The target is the STAS/SEC14 domain-containing protein from Hymenobacter.

Target sequence: MASSPALFRPYFQNAAASISYAPNGNYLVLSWSAVKASPEELRAVYEQALRAMQQQGIRKVLSNHGARPPLPAAVSTWVAEEWIPQAVRETGYSHCAVVENQSALGRLVAQSIGAQLPGKLLTFRYFPTQAEAAAWLGAR

Starting minibinder: MSIEVDAEEFLEQLREYYPDNADFKIVRAKDSSGEDIYLVYLRLGSFIAIFEIRRGRARLVAVIR

The two are predicted to dock like this:
Amino acid sequence: MASSPALFRPYFQNAAASISYAPNGNYLVLSWSAVKASPEELRAVYEQALRAMQQQGIRKVLSNHGARPPLPAAVSTWVAEEWIPQAVRETGYSHCAVVENQSALGRLVAQSIGAQLPGKLLTFRYFPTQAEAAAWLGAR
Amino acid sequence: MSIEVDAEEFLEQLREYYPDNADFKIVRAKDSSGEDIYLVYLRLGSFIAIFEIRRGRARLVAVIR
């Protein structure tokens, strides 16, 4: 048998999302579902993403928000004020490529979270497709 | 890069998804040229996002604490 091509490697899954490693190992992929998950399930995705970033030395995330319902306000606040600053401090989290949410509210709320970050703490970029998001992250 | 979205869709979704833990307020205003606009203040925990509605489009214009 010929050698296998590089594949996305699964790491974690719950009702809210799955997390996998990109084939080159240089970024995580968060594939959010359309399920309106509990706050606990939502926070668990972020906590597990941080653990994977710590364990593997990963600083970049592709987050596919295409189907994701708007986050509860408490979760959005926690992501912006606690999780992102922690990930930057602990792993050097530097780049997040976001595949655009289909909803108008979802897109503007996500932008608000990015704008809340002090200075140049983290670079966010929005893309219509996952392929474009992955290409941008690969160039980083 | 500025994201602009349909204002009617934005407002409909805003009322649907922020009934519990977020206050939002819609204020009529005028811009520097005298054109009518609306400002939407949305509390997201410890900060407030401010969106501008102009000519049927919504966009983020500020984030304050």
């Amino acid at each position: 048998m010929a050698s296998s091509p590089a594949l996305f490697r699964p790491y974690f899954q719950n009702a809210a999302a799955s997390i996998s490693y990109a084939p080159n190992g240089n970024y995580l992929v968060l594939s959010w579902s359309a399920v309106k998950a509990s706050p606990e399930e939502l926070r668990a995705v972020y906590e597990q993403a941080l653990r994977a970033m710590q364990q593997q030395g990963i600083r970049k995330v592709l987050s596919n928000h295409g189907a994701r319902p708007p986050l509860p306000a408490a979760v959005s606040t926690w992501v912006a004020e606690e999780w992102i600053p922690q990930a930057v401090r602990e792993t050097g989290y530097s780049h997040c490529a976001v595949v655009e949410n289909q909803s108008a509210l979802g897109r503007l709320v996500a932008q608000s979270i990015g704008a809340q970050l002090p200075g140049k703490l983290l670079t966010f970029r929005y893309f219509p497709t996952q392929a474009e998001a992955a290409a941008w992250l690969g160039a980083r | 890069m500025s994201i602009e979205v349909d204002a009617e869709e934005f407002l409909e979704q805003l009322r649907e998804y922020y009934p519990d833990n977020a206050d939002f307020k819609i204020v009529r205003a005028k811009d520097s040229s005298g054109e009518d606009i609306y400002l939407v203040y949305l509390r997201l925990g410890s900060f407030i996002a401010i969106f501008e509605i102009r000519r049927g489009r919504a966009r983020l214009v500020a984030v304050i604490r």

All structures and binding changes here are computational predictions, unconfirmed by measurement.

## Design 1

What verdict would you give the binder mutation Q13E for binding the target?

Prediction: Favourable; binding goes up greatly. In the binder's first helix, Q13 hydrogen bonds to the backbone of target A104 and L105. E13 keeps those bonds and adds one to target S103. A target helix begins here, and a negative charge probably suits its exposed backbone NH groups. This design becomes the parent, the best so far, on which new mutations are made and judged.

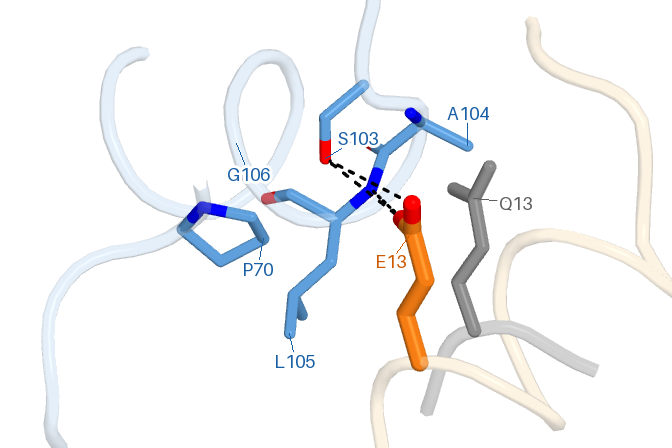
Q13E near target S103, A104 and L105, with the old side chain gray, the new one orange and target residues blue. These views use one predicted model apiece and draw its polar contacts as dashes; the text follows the consensus of the predictions, so the two can differ.

## Design 2

Does E13N with F47N improve binding to the target?

Prediction: No, it makes binding much worse. The binder cannot be placed reliably on the target. Asparagine shortens and neutralizes position 13, and replaces a loop ring that lies against target A80, S112, I113 and Q116. Either loss could be responsible, and the parent stays.

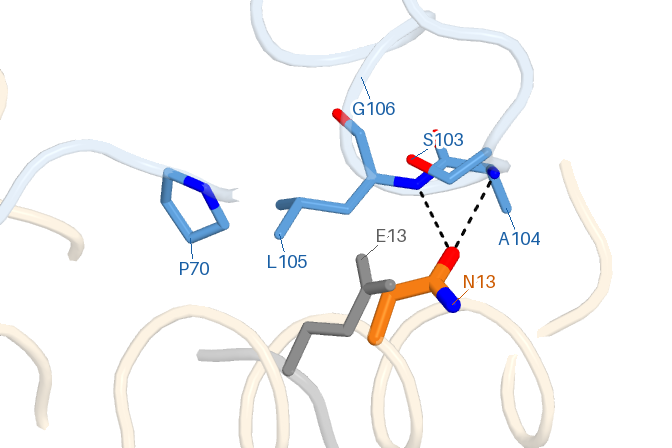
E13N beside target S103, A104 and L105.

## Design 3

Do Y18V and A58V render the binder less effective at binding the target?

Prediction: Yes, far less effective. Binder loop residue Y18 rests on target A73 and L105, whereas valine finds no lasting contact. In strand 4, V58 meets target L108 more fully than alanine does. The lost ring may outweigh that gain, and neither mutation is kept.

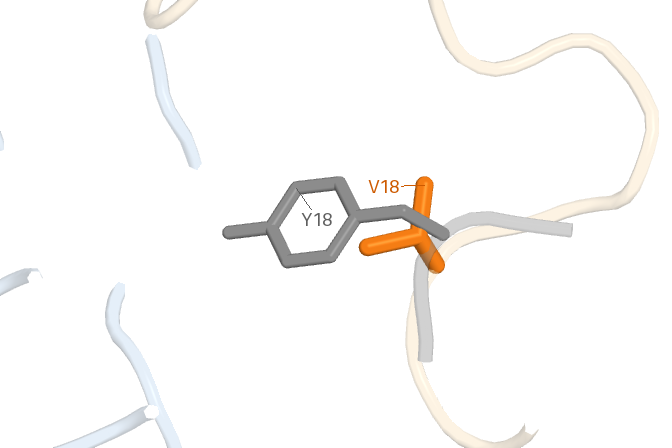
Y18V, with the old binder laid onto the new pose and no target residue near enough to draw.

## Design 4

Should E16W with Y18V be considered a gain-of-binding variant?

Prediction: No, it loses binding heavily. In the binder's helix, W16 gives up glutamate's salt bridge to target K36 and makes no steady contact in return. V18 loses target A73 and only grazes L105. Both designs containing Y18V are dropped, which suggests the ring matters, though neither isolates it.

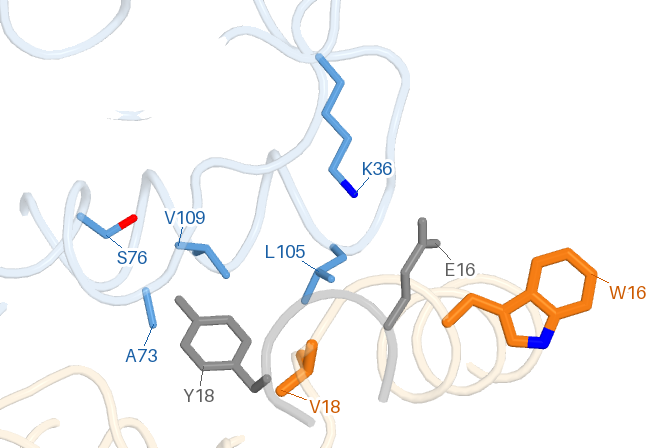
Y18V and E16W with target K36, A73 and L105.

## Design 5

Put plainly, does L60P help or harm binding?

Prediction: It harms binding severely. L60, in binder strand 4, lies against target Q111 and S112, and with proline no dependable complex emerges. Proline lacks a backbone NH, so it may disrupt strand pairing as well as remove leucine's contacts. The parent keeps L60.

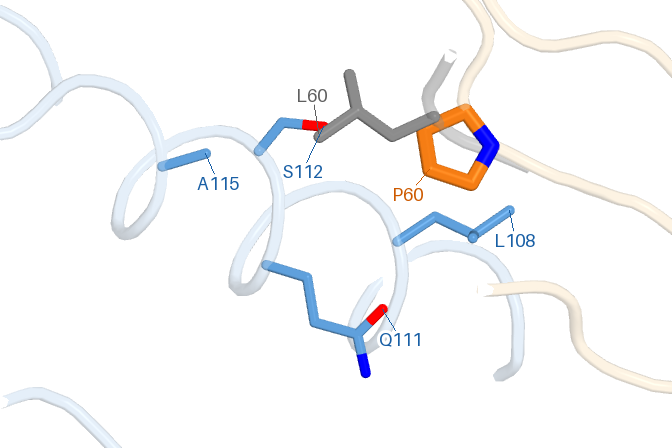
L60P near target L108, Q111 and S112.

## Design 6

What verdict would you give F51W for binding the target?

Prediction: Unfavourable; binding goes down sharply. F51, in binder strand 3, sits against target L108, while the variant's position on the target is uncertain. Tryptophan's double ring may be too bulky for this spot, and it is not carried forward.

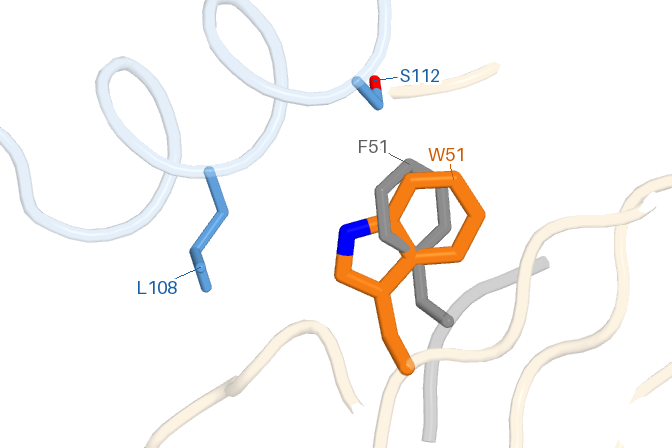
F51W beside target L108 and S112.

## Design 7

Does G45R improve binding to the target?

Prediction: No, it makes binding much worse. Binder loop residue G45 only brushes target T77 and E81. Arginine settles against T77, but elsewhere binder E9 loses its contacts with target A104. The loop may need a backbone shape that glycine adopts most easily. G45 stays.

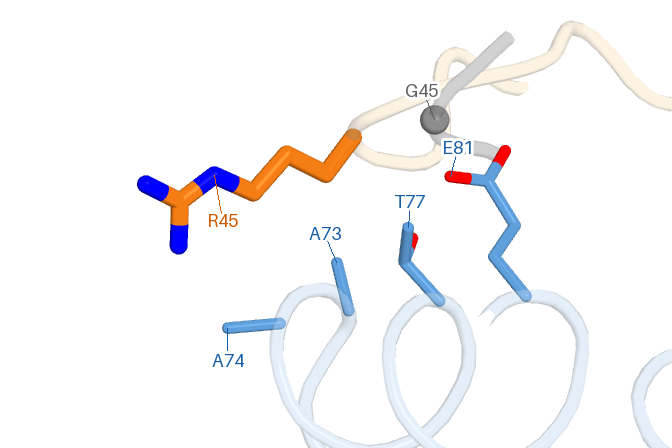
G45R with target A73, T77 and E81.

## Design 8

Do M1Q and A49P render the binder less effective at binding the target?

Prediction: No, more effective. In binder strand 3, P49 turns alanine's glancing contact with target S112 into closer packing. Neither methionine nor glutamine at position 1 holds a contact here, while binder F10 gains target A104 and binder L14 gains target L105. Proline may fill a small gap or stiffen the backbone, but the two mutations are not tested separately. Both enter the parent.

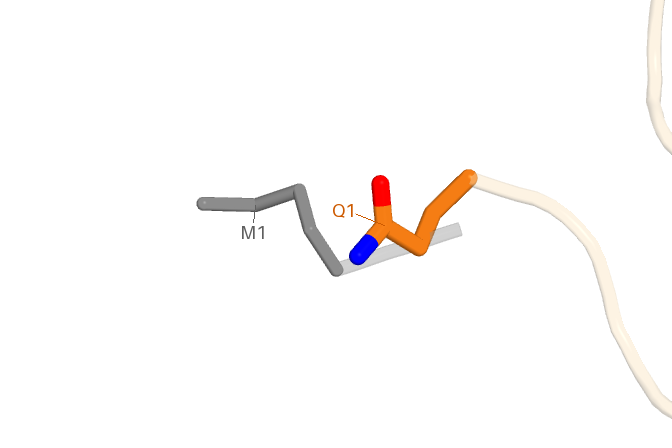
M1Q, with the old binder superimposed on the new pose and no target residue close enough to show.

## Design 9

Should L14Q with F51W be considered a gain-of-binding variant?

Prediction: No, it loses a great deal of binding. Binder helix residue L14 makes a nonpolar contact with target L105 that glutamine nearly abandons. W51 keeps target L108, reaches Q111 and hydrogen bonds to S112. F51W also fares poorly alone, so its bulk may cost more than these contacts return. The parent is unchanged.

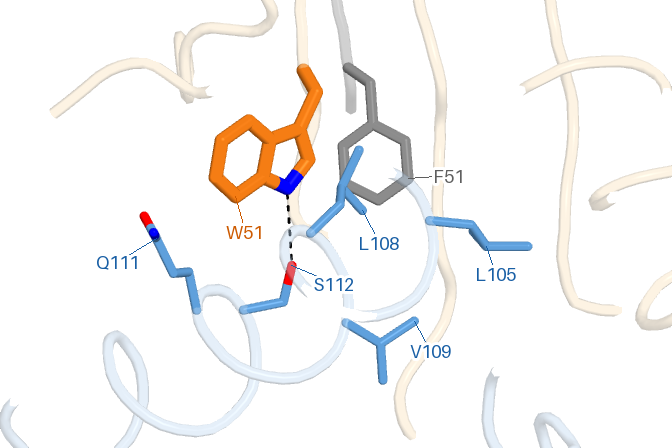
F51W among target L108, Q111 and S112.

## Design 10

In plain terms, does L44H help or harm binding?

Prediction: It harms binding greatly. Binder loop residue L44 touches target A73 and S76, and its backbone hydrogen bonds to T77. Histidine trades that bond for one to S76 and also reaches target V109. Partly burying a polar ring may be costly, though the contacts give no clear explanation. L44 stays.

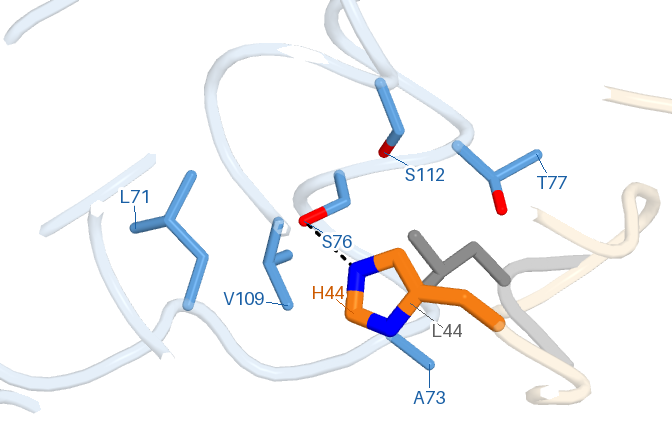
L44H near target A73, S76, T77 and V109.

## Design 11

What verdict would you give R43P with F51Y for binding the target?

Prediction: Favourable; binding goes up. Y51 preserves the ring's contact with target L108 and adds a hydrogen bond to S112. In the binder loop, R43 only skims target A73, and P43 has no steady contact. Binder Q1 also engages target Q111, R125 and Y126. The new hydroxyl, a stiffer loop or both could account for the gain, and both mutations join the parent.

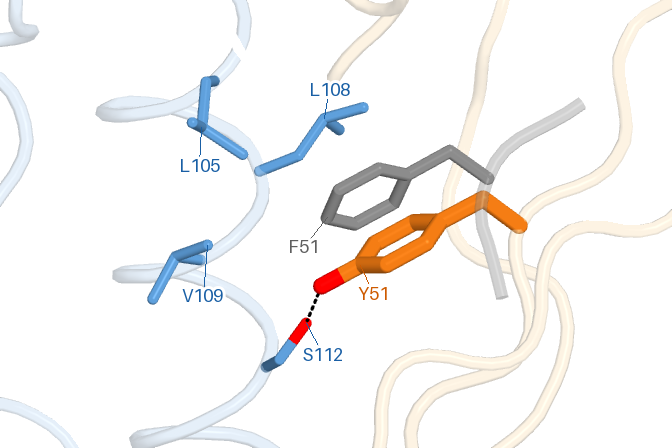
F51Y with target L108, V109 and S112.

## Design 12

Does L44E with R65Q improve binding to the target?

Prediction: No, it makes binding far worse. L44 has only light contacts in this parent, whereas E44 hydrogen bonds to target S112 and, through its backbone, to T77. At the binder's end, Q65 loses arginine's hydrogen bonds to target Q116. That loss, or a negative charge near target V109 and E81, could explain the drop. Neither mutation is kept.

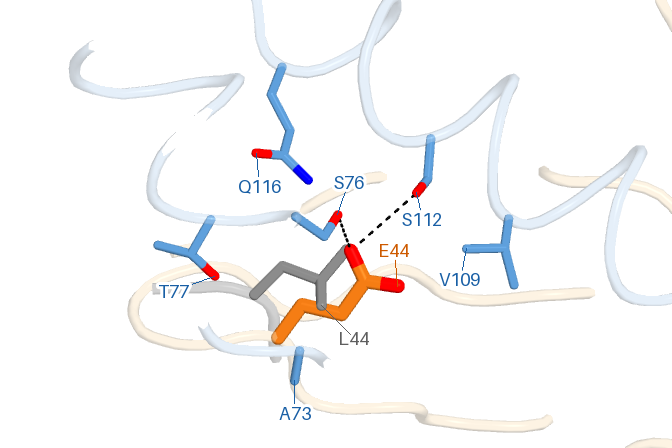
L44E near target T77, V109 and S112.

## Design 13

Do V5W and L42W render the binder less effective at binding the target?

Prediction: Yes, much less effective. Binder loop residue V5 nestles against target A104, R107 and L108, and L42 in strand 2 just reaches target V109. With two tryptophans there is no trustworthy bound arrangement, perhaps because of crowding. The parent stays.

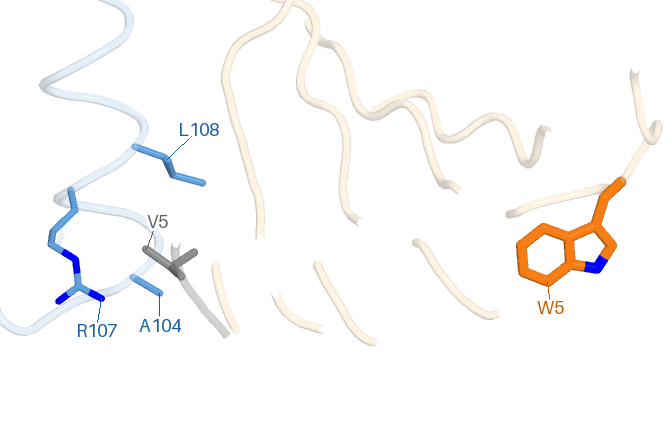
V5W near target A104, R107 and L108, with the variant laid onto the earlier design's pose.

## Design 14

Should E13D with L60A be considered a gain-of-binding variant?

Prediction: No, it loses binding by a wide margin. D13 retains the charge and the bonds to the backbone of target A104 and L105, but loses S103. A60 exchanges leucine's packing against target Q111 for faint contacts. Either shortened side chain may lack the necessary reach, and the pair is dropped.

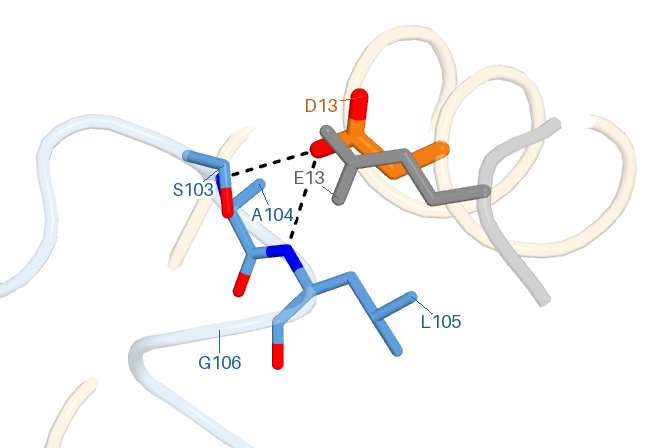
E13D beside target S103, A104 and L105.

## Design 15

Simply put, do E13Q and Y17T help or harm binding?

Prediction: They harm it badly. Q13 keeps all of glutamate's contacts, including the bond to target S103. In the same binder helix, T17 retains target L105 but loses tyrosine's contacts with K36 and P70. The missing ring may matter, and design 1 suggests the missing charge does too. The parent keeps E13 and Y17.

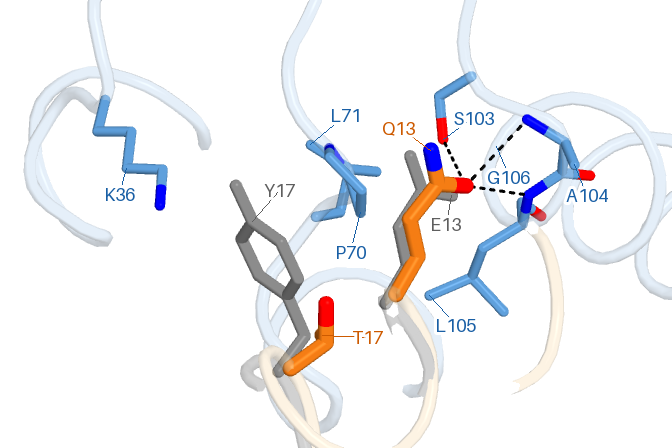
E13Q and Y17T with target K36, P70, S103 and L105.

## Design 16

What verdict would you give L44R with L60F for binding the target?

Prediction: Unfavourable; binding falls steeply. R44 replaces leucine's light touches with packing against target A73 and hydrogen bonds to S76 and T77. F60 keeps target Q111 and adds S112 and A115. However, binder Y18 loses target L105, and binder R65 loses a bond to target Q116. The larger residues may shift the binder away from contacts elsewhere, and neither is kept.

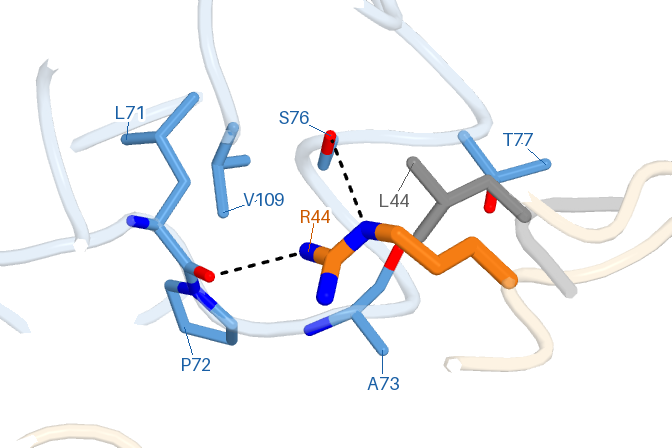
L44R near target A73, S76 and T77.

## Design 17

Does Y18F with A58V improve binding to the target?

Prediction: No, it makes binding much worse. F18 keeps target A73 and L105 and adds V109, while V58 presses closer to target L108. Meanwhile binder Q1 loses target R125 and its hydrogen bonds to Q111 and Y126. A58V also appears in design 3, so crowding at 58 is plausible, but the lost hydroxyl could matter too. The parent stands.

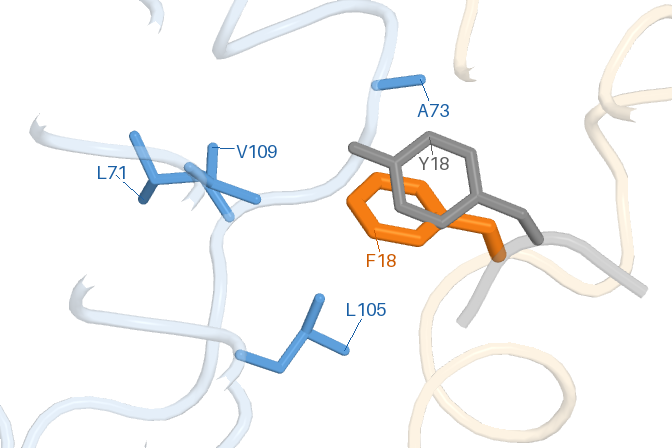
Y18F with target A73, L105 and V109.

## Design 18

Do Q1E and Y17E render the binder less effective at binding the target?

Prediction: Yes, far less effective. E1 only grazes target Q111, R125 and Y126, giving up glutamine's hydrogen bonds. E17 keeps tyrosine's contacts with target P70 and L105 and forms a salt bridge with K36, but binder Y18 loses L105. A surface salt bridge probably cannot repay these losses. Both mutations are discarded.

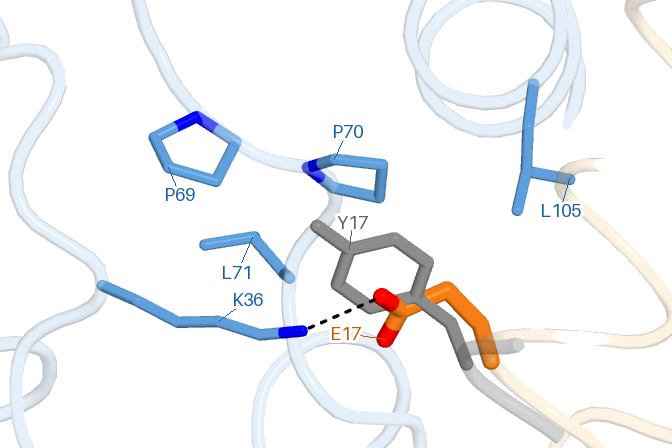
Y17E near target K36, P70 and L105.

## Design 19

Should L60Q be considered a gain-of-binding variant?

Prediction: No, it loses binding heavily. Glutamine gives up leucine's contact with target Q111 to touch and hydrogen bond to S112, while binder V63 loses target Q116. Leucine's nonpolar shape seems to be worth more than the new bond, and the parent keeps it.

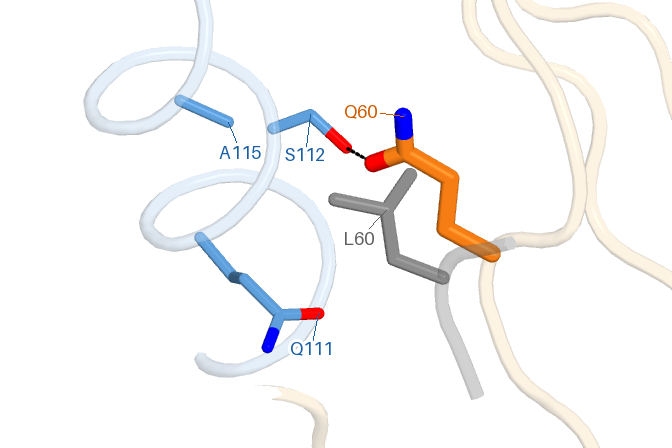
L60Q beside target Q111, S112 and A115.

## What this target wants

The best overall is design 11, which carries M1Q, Q13E, R43P, A49P and F51Y and is predicted to bind far better than the start.

Final sequence: QSIEVDAEEFLEELREYYPDNADFKIVRAKDSSGEDIYLVYLPLGSFIPIYEIRRGRARLVAVIR

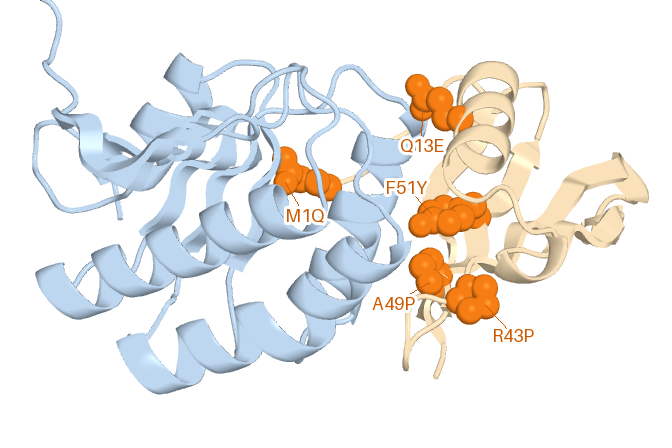
The whole final complex, with the target pale blue, the binder pale orange and side chains that differ from the start as orange spheres.

The predictions favour a binder that caps and covers the target helix running from A104 to Q116. Glutamate at binder position 13 supplies the cap and is the only gain traced to a single mutation. Binder I3, V5, F10, Y17 and Y18 lay nonpolar and aromatic surfaces around target L105 and L108. Farther along, the preferred binder has tyrosine at 51 and leucine at 60, with F47, V63 and R65 meeting target Q116. Glycine at 45 and leucine at 44 appear to suit the binder loop. Q1, P43, P49 and Y51 arrive in pairs, so their individual worth is unresolved.

The predictions disfavour tryptophan at binder position 51, proline or glutamine at 60, histidine at 44 and arginine at 45. Designs that shorten E13 or replace Y17 or Y18 also fare poorly, always alongside another mutation. Extra contacts alone are a weak guide: several designs add a hydrogen bond to target S112, yet only the one that introduces Y51 is predicted to bind better.